Engineer: The target is a YopX protein domain-containing protein from Schleiferiaceae.

Target sequence: MFGEKRYRLRIDDKIVGYKRVMSESYEFYSRNGLWWSGHQLYYKQIDEYSGLKDRNNQHLYELDIVEYRIDTGIERKGVILWNTKDKCFCIKDLEDTGYLPICVDDVYLFSSKDLKFHSYLFINPEIMERLGIKDE

Starting minibinder sequence: DVFEEVIRRLRTQKLSGRKRRRLRALARWVVKKSGMSEEAEDDPEKVARYLEEKGQKHLLELFLAILKKD

Predicted starting complex, target first:
Amino acid sequence: MFGEKRYRLRIDDKIVGYKRVMSESYEFYSRNGLWWSGHQLYYKQIDEYSGLKDRNNQHLYELDIVEYRIDTGIERKGVILWNTKDKCFCIKDLEDTGYLPICVDDVYLFSSKDLKFHSYLFINPEIMERLGIKDE
Amino acid sequence: DVFEEVIRRLRTQKLSGRKRRRLRALARWVVKKSGMSEEAEDDPEKVARYLEEKGQKHLLELFLAILKKD
Repeated sequence: MFGEKRYRLRIDDKIVGYKRVMSESYEFYSRNGLWWSGHQLYYKQIDEYSGLKDRNNQHLYELDIVEYRIDTGIERKGVILWNTKDKCFCIKDLEDTGYLPICVDDVYLFSSKDLKFHSYLFINPEIMERLGIKDE
Repeated sequence: DVFEEVIRRLRTQKLSGRKRRRLRALARWVVKKSGMSEEAEDDPEKVARYLEEKGQKHLLELFLAILKKD
């Protein structure tokens, strides 16, 4: 079976729902993530699911700010971004210059226990500006 | 020193199949970005040295974390 793809749907800083794509002919939409139907939702932006859930079993999407743990030490904060050059999701640390790949060639370098949802980048415009990230 | 600990572990630690796959995946990602030959994907010590020379401490920390995990 073709793998499921998941998206979060927005109008600017407001989440209006979610989209699941099973195949080209099977798309489902939900306003609350609980009740799914074939009725399309209006949206302006779409955030792709990163392939990982956090330690609370929450799906983590593009533009999520997460607390992440590389080791048993200090938790850091980063934003999940699609890296177009490397064609992978990465975590961009909020205070450092580096990117960390989440998954390379279907090998995940982080597990759900290493991650915790913190916030959304699209409701933190000062962080977005500081990182030079454009929400299109 | 993160780099020295990475090198020490690469030289002394027996690696599970999972650790080897993760290290190779990360090494391959670095090699693709670096211009090193593709053969460097199988030489994590060379990749770690490259990361140190380029000041990529965050990636060295990820290397170390992979080596520490069970």

Analyst: All structures and outcomes here are computed predictions, with no measurements of binding behind them.

Engineer: Round 1 is L26R, in the binder's helix 2, where Leu26 rests against the target's Leu109. What happens?

Analyst: It is predicted to be severely damaging, and the starting design remains the parent. The binder no longer takes up a reliable position on the target. A likely cause is the cost of burying a charged group against a nonpolar leucine.

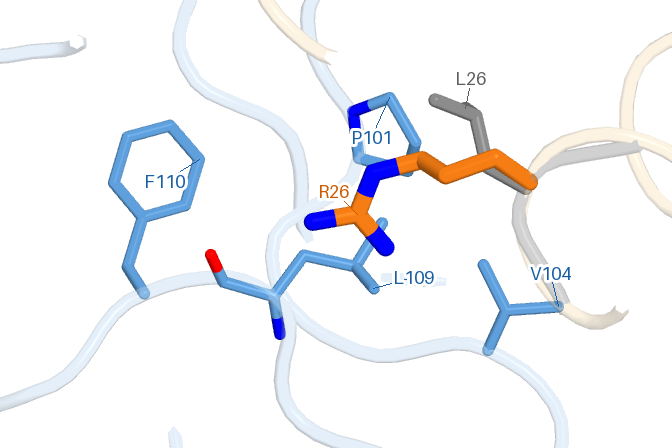
L26R, overlaid on the parent's pose, with the old side chain gray, the new one orange, and target Pro101, Val104, Leu109 and Phe110 blue. These views use one predicted model apiece and draw its polar contacts as dashes; the discussion ignores those that don't recur across predictions.

Engineer: Round 2 is H58L, in helix 5. His58 touches the target's Gly98 and Leu100 and hydrogen bonds to the backbone of Tyr99.

Analyst: The modelled interface improves, and this becomes the parent. Leu58 gives up the hydrogen bond but extends its reach to the target's Arg76, Asp93 and Asp96. Binder Leu62 also gains target Ile70 and Leu109, and binder Arg22 bonds to Leu109's backbone. Better packing seems to outweigh the lost bond.

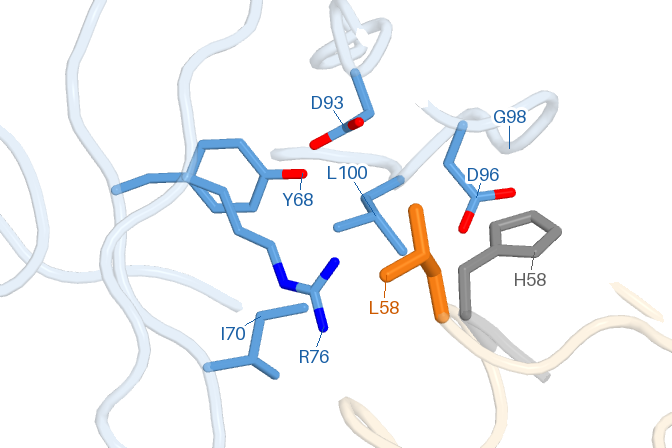
H58L with target Ile70, Arg76, Asp93, Asp96, Gly98 and Leu100.

Engineer: What about L59D in round 3? The neighbouring Leu59 also leans on the target's Leu100.

Analyst: That is predicted to diminish binding, so the parent stays. Asp59 only grazes Leu100, although binder Trp29 picks up target Cys90. A short, charged side chain probably makes a poor cover for this nonpolar spot.

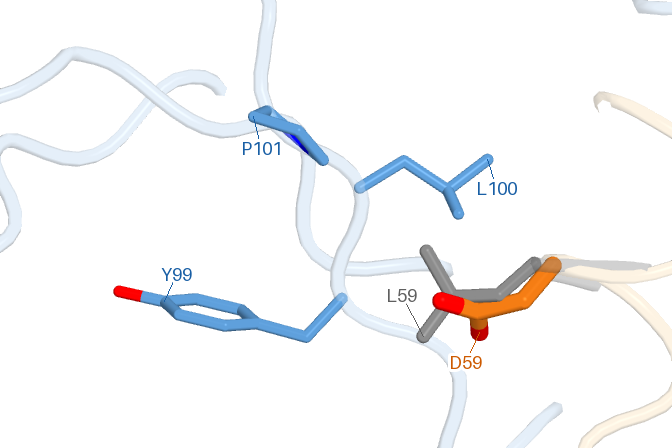
L59D with target Tyr99, Leu100 and Pro101.

Engineer: Round 4 is R22H+L26M. Arg22 touches the target's Val107 and Leu109 and hydrogen bonds to the backbone at Tyr108 and Leu109. Leu26 also meets Leu109.

Analyst: The modelled interface deteriorates, and neither is kept. His22 retains only Val107, Met26 still meets Leu109, and binder Lys69 loses its salt bridge to target Asp114. Histidine may be too short for the backbone bonds, but this round cannot separate the substitutions.

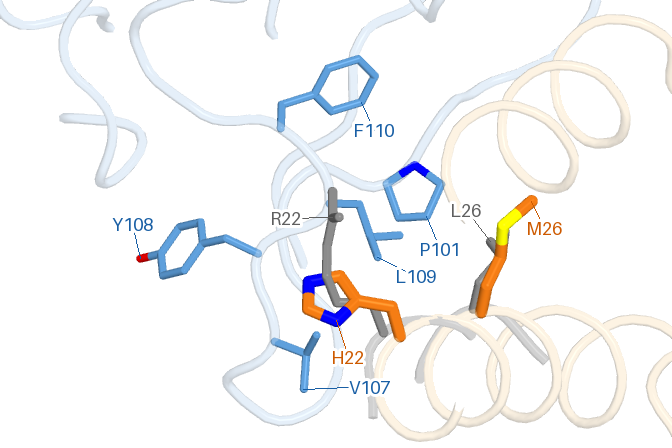
R22H+L26M with target Pro101, Val107, Tyr108, Leu109 and Phe110.

Engineer: In round 5, L58Q+E61A replaces the leucine lying against target Arg76, Asp93, Asp96, Gly98 and Leu100, and the glutamate that touches target Ile70 and pairs with Arg76.

Analyst: The pair is predicted to be damaging and is dropped. Gln58 contacts just Ile70 and Leu100, while Ala61 keeps Ile70 but cannot form a salt bridge. Both positions let go of Arg76, and either could account for the decline.

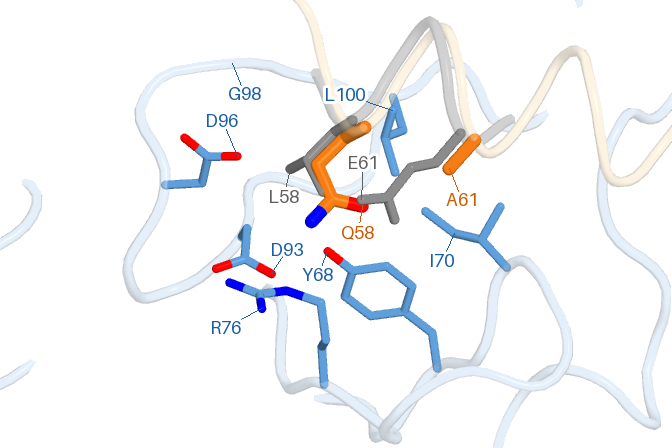
L58Q+E61A with target Ile70, Arg76, Asp93, Asp96 and Leu100.

Engineer: How does L62S+L64P fare in round 6? Leu62 sits against the target's Ile70, Leu109 and Phe110, while Leu64 brushes Asp71.

Analyst: Predicted binding diminishes sharply, leaving the parent in place. Ser62 only skims Ile70 and Leu100, Pro64 makes no lasting contact, and binder Lys68 loses its salt bridge to Asp71. Serine removes nonpolar bulk and proline can distort a helix, so both are plausible causes.

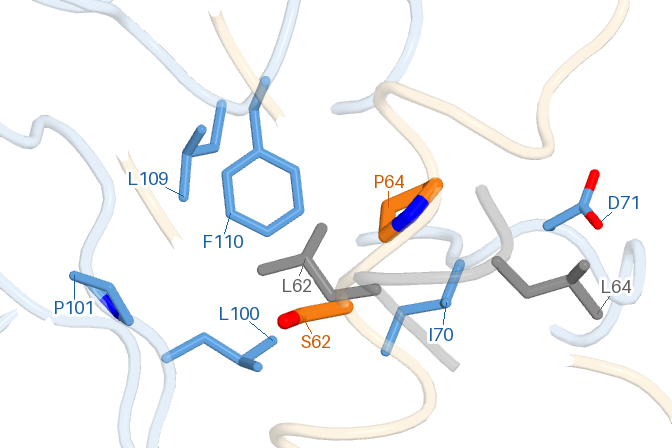
L62S+L64P with target Ile70, Asp71, Leu109 and Phe110.

Engineer: Round 7 is K46A, in helix 4. Lys46 has no consistent contact with the target.

Analyst: It is predicted to be tolerated, with essentially no change, and is not carried forward. Ala46 makes no stable contact either, as expected for a position away from the interface.

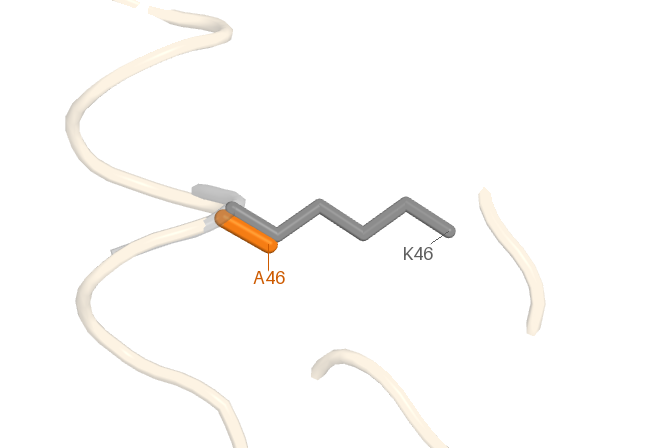
K46A, with no target residue near enough to draw.

Engineer: Round 8 takes L26M alone, at the leucine that meets the target's Leu109.

Analyst: By itself it is predicted to diminish binding, so Leu26 stays. Met26 still touches Leu109, and the contacts don't explain the loss. Leucine's branched, less flexible shape may fit better. This also means round 4's decline cannot simply be blamed on His22.

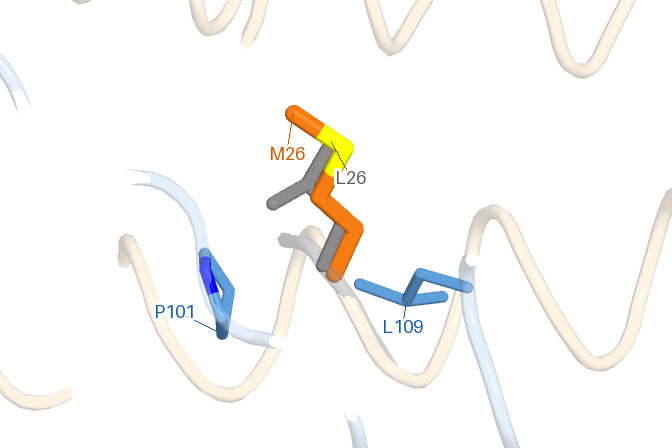
L26M with target Pro101 and Leu109.

Engineer: Round 9 is L58A+L59F. Both leucines touch target Leu100, and Leu58 also reaches Arg76, Asp93, Asp96 and Gly98.

Analyst: The modelled interface deteriorates badly, and the parent holds. Ala58 keeps only Leu100, while Phe59 touches Leu100 and Pro101. Binder Leu62 also loses target Phe110, and binder Lys69 its salt bridge. Extra bulk at 59 apparently cannot replace the packing at 58, though it may carry a cost of its own.

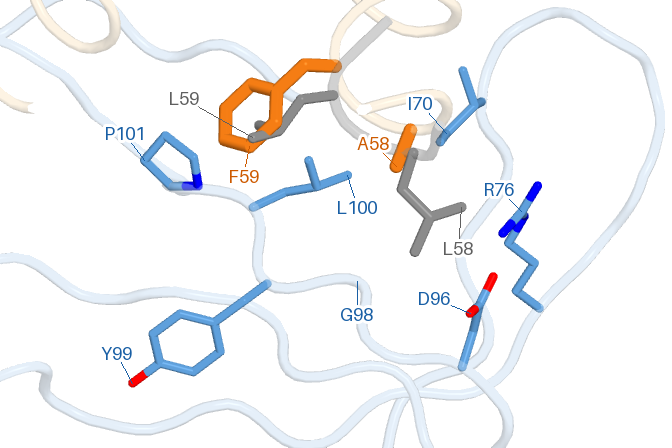
L58A+L59F with target Arg76, Asp96, Gly98, Leu100 and Pro101.

Engineer: And A65I+K69M in round 10? Ala65 lies against the target's Ile70 and Asp71. Lys69, in the loop after helix 5, forms a salt bridge with target Asp114.

Analyst: Together they are predicted to be very damaging and are discarded. Ile65 touches only Ile70, and Met69 trades the salt bridge for contact with target Phe110. Binder Leu62 comes off Ile70, so crowding at 65 may be displacing the helix, but the lost charge could matter too.

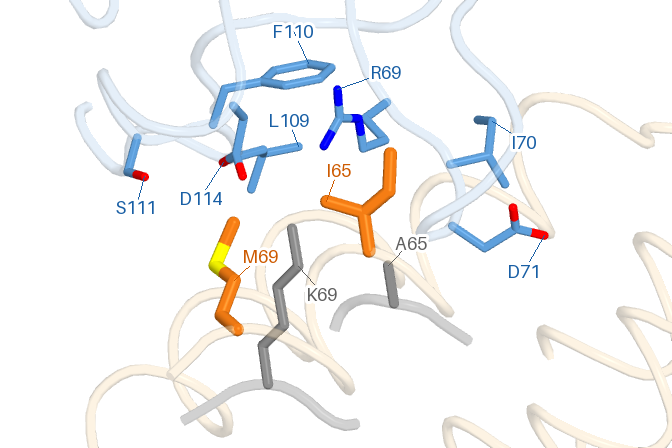
A65I+K69M with target Ile70, Asp71, Phe110 and Asp114.

Engineer: Round 11 is W29F+K32R, in helix 2. Trp29 touches the target's Asp86, Pro101 and Val104 and hydrogen bonds to Asp86. Lys32 has no regular partner.

Analyst: This is predicted to boost binding, and both join Leu58 in the new parent. Phe29 loses the hydrogen bond but keeps the packing and adds target Cys88 and Cys90. Arg32 forms a salt bridge with target Asp105. The smaller ring may seat better and arginine may reach farther, though neither can take the credit alone.

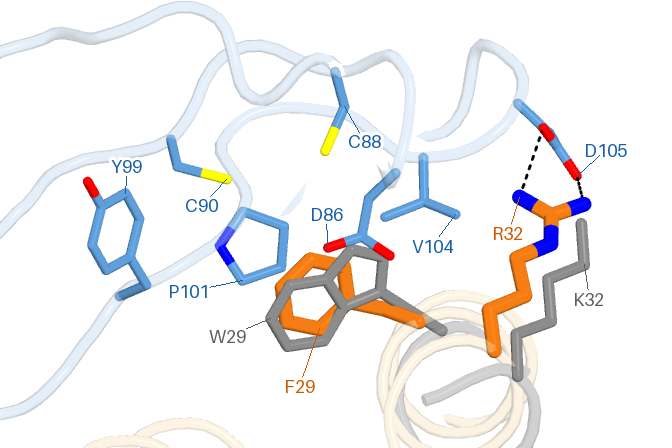
W29F+K32R with target Asp86, Cys88, Cys90, Pro101, Val104 and Asp105.

Engineer: Round 12 is L58W. In this parent, Leu58 contacts target Ile70, Arg76, Asp93, Asp96 and Leu100.

Analyst: The substitution is predicted to be damaging, so leucine remains. Trp58 has much the same partners, exchanging Asp93 for Gly98, which hardly explains the result. Since histidine also does worse here, the site may suit a compact aliphatic side chain better than a flat ring.

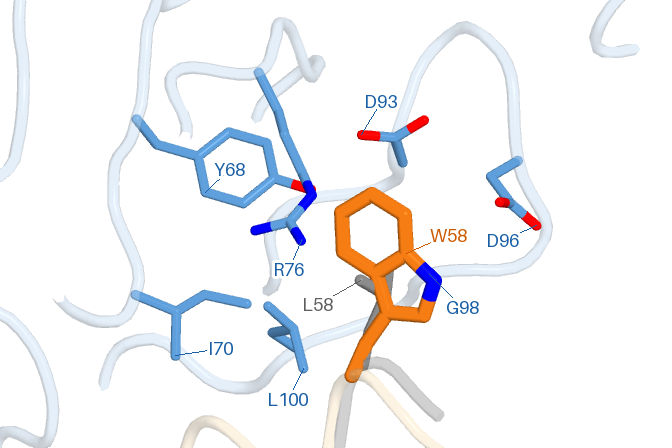
L58W with target Ile70, Arg76, Asp93, Asp96, Gly98 and Leu100.

Engineer: What does I66H do in round 13? Ile66, in helix 5, makes only glancing contact with the target's Leu109.

Analyst: The modelled interface comes out about level, and the parent is unchanged. His66 packs against Leu109 and hydrogen bonds to its backbone, but binder Arg22 loses its hold on Leu109 and its bond to target Tyr108. The gain and loss appear to cancel.

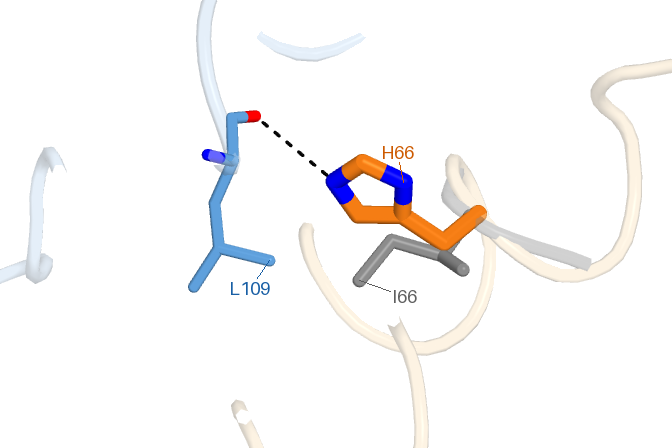
I66H with target Leu109.

Engineer: Round 14 is K33Y, in helix 2, where Lys33 lies against the target's Asp86.

Analyst: Tyrosine is predicted to be tolerated, without an advantage, so it is not adopted. It lightly touches target Lys85, Asp86 and Tyr99. That suggests a peripheral position whose positive charge contributes little in this parent.

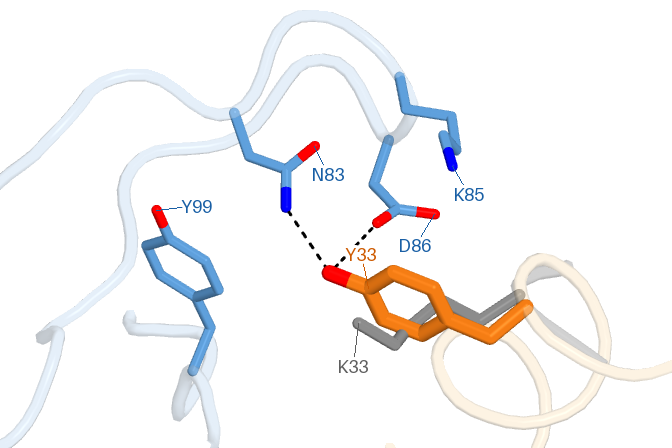
K33Y with target Lys85, Asp86 and Tyr99.

Engineer: In round 15, K68R changes the helix 5 lysine that forms a salt bridge with the target's Asp71.

Analyst: Predicted binding is practically unchanged, and Lys68 stays. Arg68 makes the same bridge, and binder Ala65 gains contact with Asp71. Either positive side chain seems to serve.

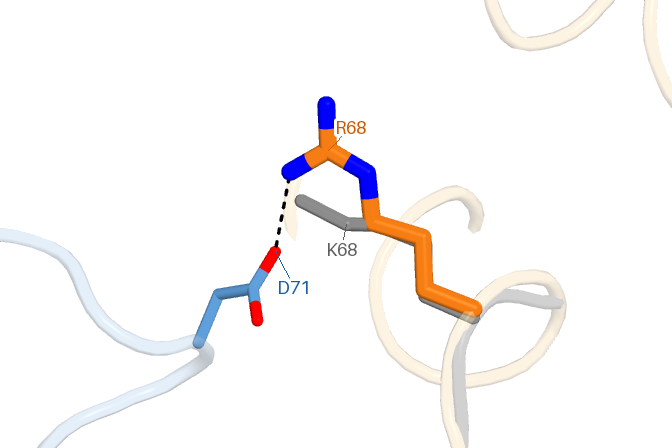
K68R with target Asp71.

Engineer: Round 16 is R22E+A25G. Arg22 touches target Leu109 and bonds to the backbone there and at Tyr108. Ala25 nestles against target Val104 and Val107.

Analyst: The combination is predicted to diminish binding and is set aside. Glu22 touches Leu109 without the hydrogen bonds, and Gly25 scarcely reaches Val104. Binder Phe29 loses Val104, and binder Lys69 its salt bridge. Glutamate cannot donate to backbone carbonyls, while glycine removes a methyl group and tends to loosen helices, so both may contribute.

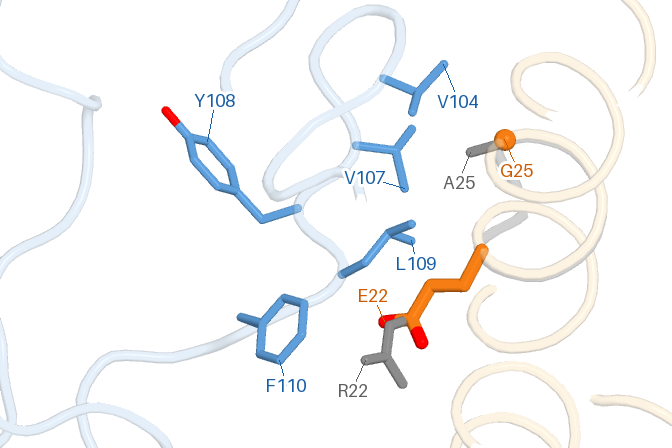
R22E+A25G with target Val104, Val107, Tyr108 and Leu109.

Engineer: Round 17 is R22F+R32F, replacing the arginine bonded to the target's backbone at Tyr108 and Leu109 and the one paired with target Asp105.

Analyst: The modelled interface deteriorates, so both arginines remain. Phe22 rests on target Val107 and Leu109, and Phe32 on Asp86, with the hydrogen bonds and salt bridge gone. Binder Phe29, Leu62 and Lys69 also lose contacts. Nonpolar packing seems not to repay those polar links, though each position's share is unknown.

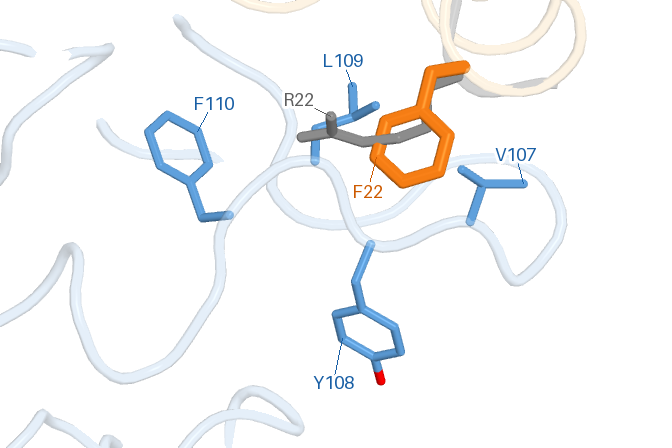
R22F with target Val107, Tyr108, Leu109 and Phe110.

Engineer: Round 18 is F29E. Phe29 sits among the target's Asp86, Cys88, Cys90, Pro101 and Val104.

Analyst: It is predicted to be highly damaging, and the parent stands. Glu29 keeps Asp86, Pro101 and Val104 as neighbours but loses the cysteines and brings its negative charge close to Asp86. Repulsion and the burial of a charge in a largely nonpolar site probably both count against it.

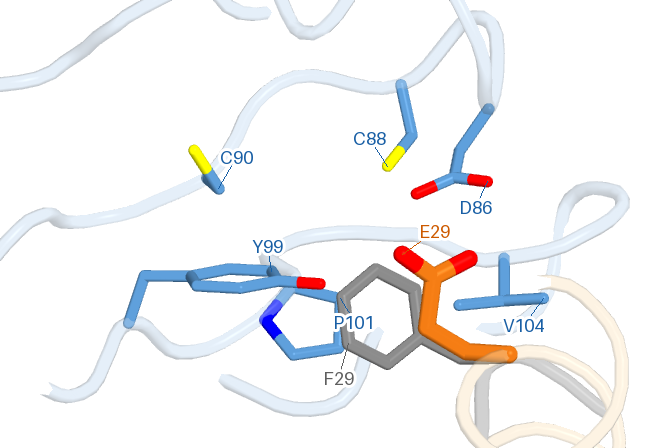
F29E with target Asp86, Cys88, Cys90, Pro101 and Val104.

Engineer: Which design comes out best?

Analyst: The round 11 parent, carrying W29F+K32R+H58L. It is predicted to bind far better than the starting design, and its interface is modelled with confidence.

Final sequence: DVFEEVIRRLRTQKLSGRKRRRLRALARFVVRKSGMSEEAEDDPEKVARYLEEKGQKLLLELFLAILKKD

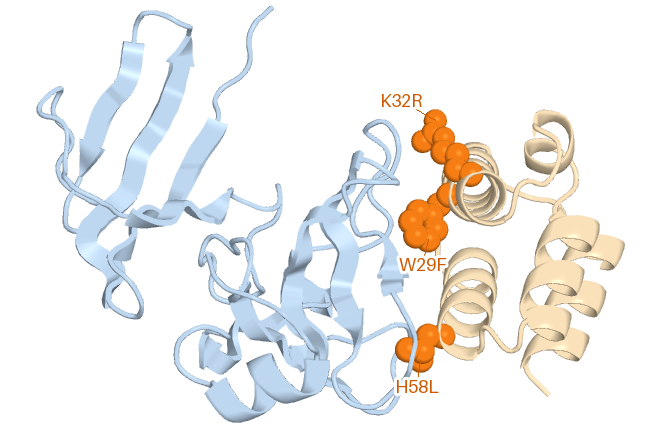
The final complex, with the target pale blue, the binder pale orange and the side chains changed from the start as orange spheres.

Engineer: So what does this target want from a binder?

Analyst: The predictions favor well-fitted nonpolar side chains on helices 2 and 5. On helix 2, that means Leu26 against target Pro101 and Leu109, and Phe29 against target Cys88, Cys90, Pro101 and Val104. On helix 5, it means Leu58 and Leu59 on target Leu100, and Leu62 against target Ile70, Leu109 and Phe110. Alanine appears to suit binder positions 25 and 65, although those, like 62, change only in paired substitutions.

Around that core, the favored design uses binder Arg22 to bond to the target's backbone. Salt bridges run from binder Arg28 and Arg32 to target Asp105, Glu61 to target Arg76, Lys68 to target Asp71, and Lys69 to target Asp114. Their individual worth is not established. Binder positions 33, 46 and 66 tolerate the replacements tried, and 68 accepts arginine.

The predictions argue against the charges tried at binder positions 26, 29 and 59, against methionine at 26, and against histidine or tryptophan at 58. Stripping side chains from helix 5, or adding a proline to it, also looks risky. A new contact is favored only when it does not cost an equally useful one elsewhere.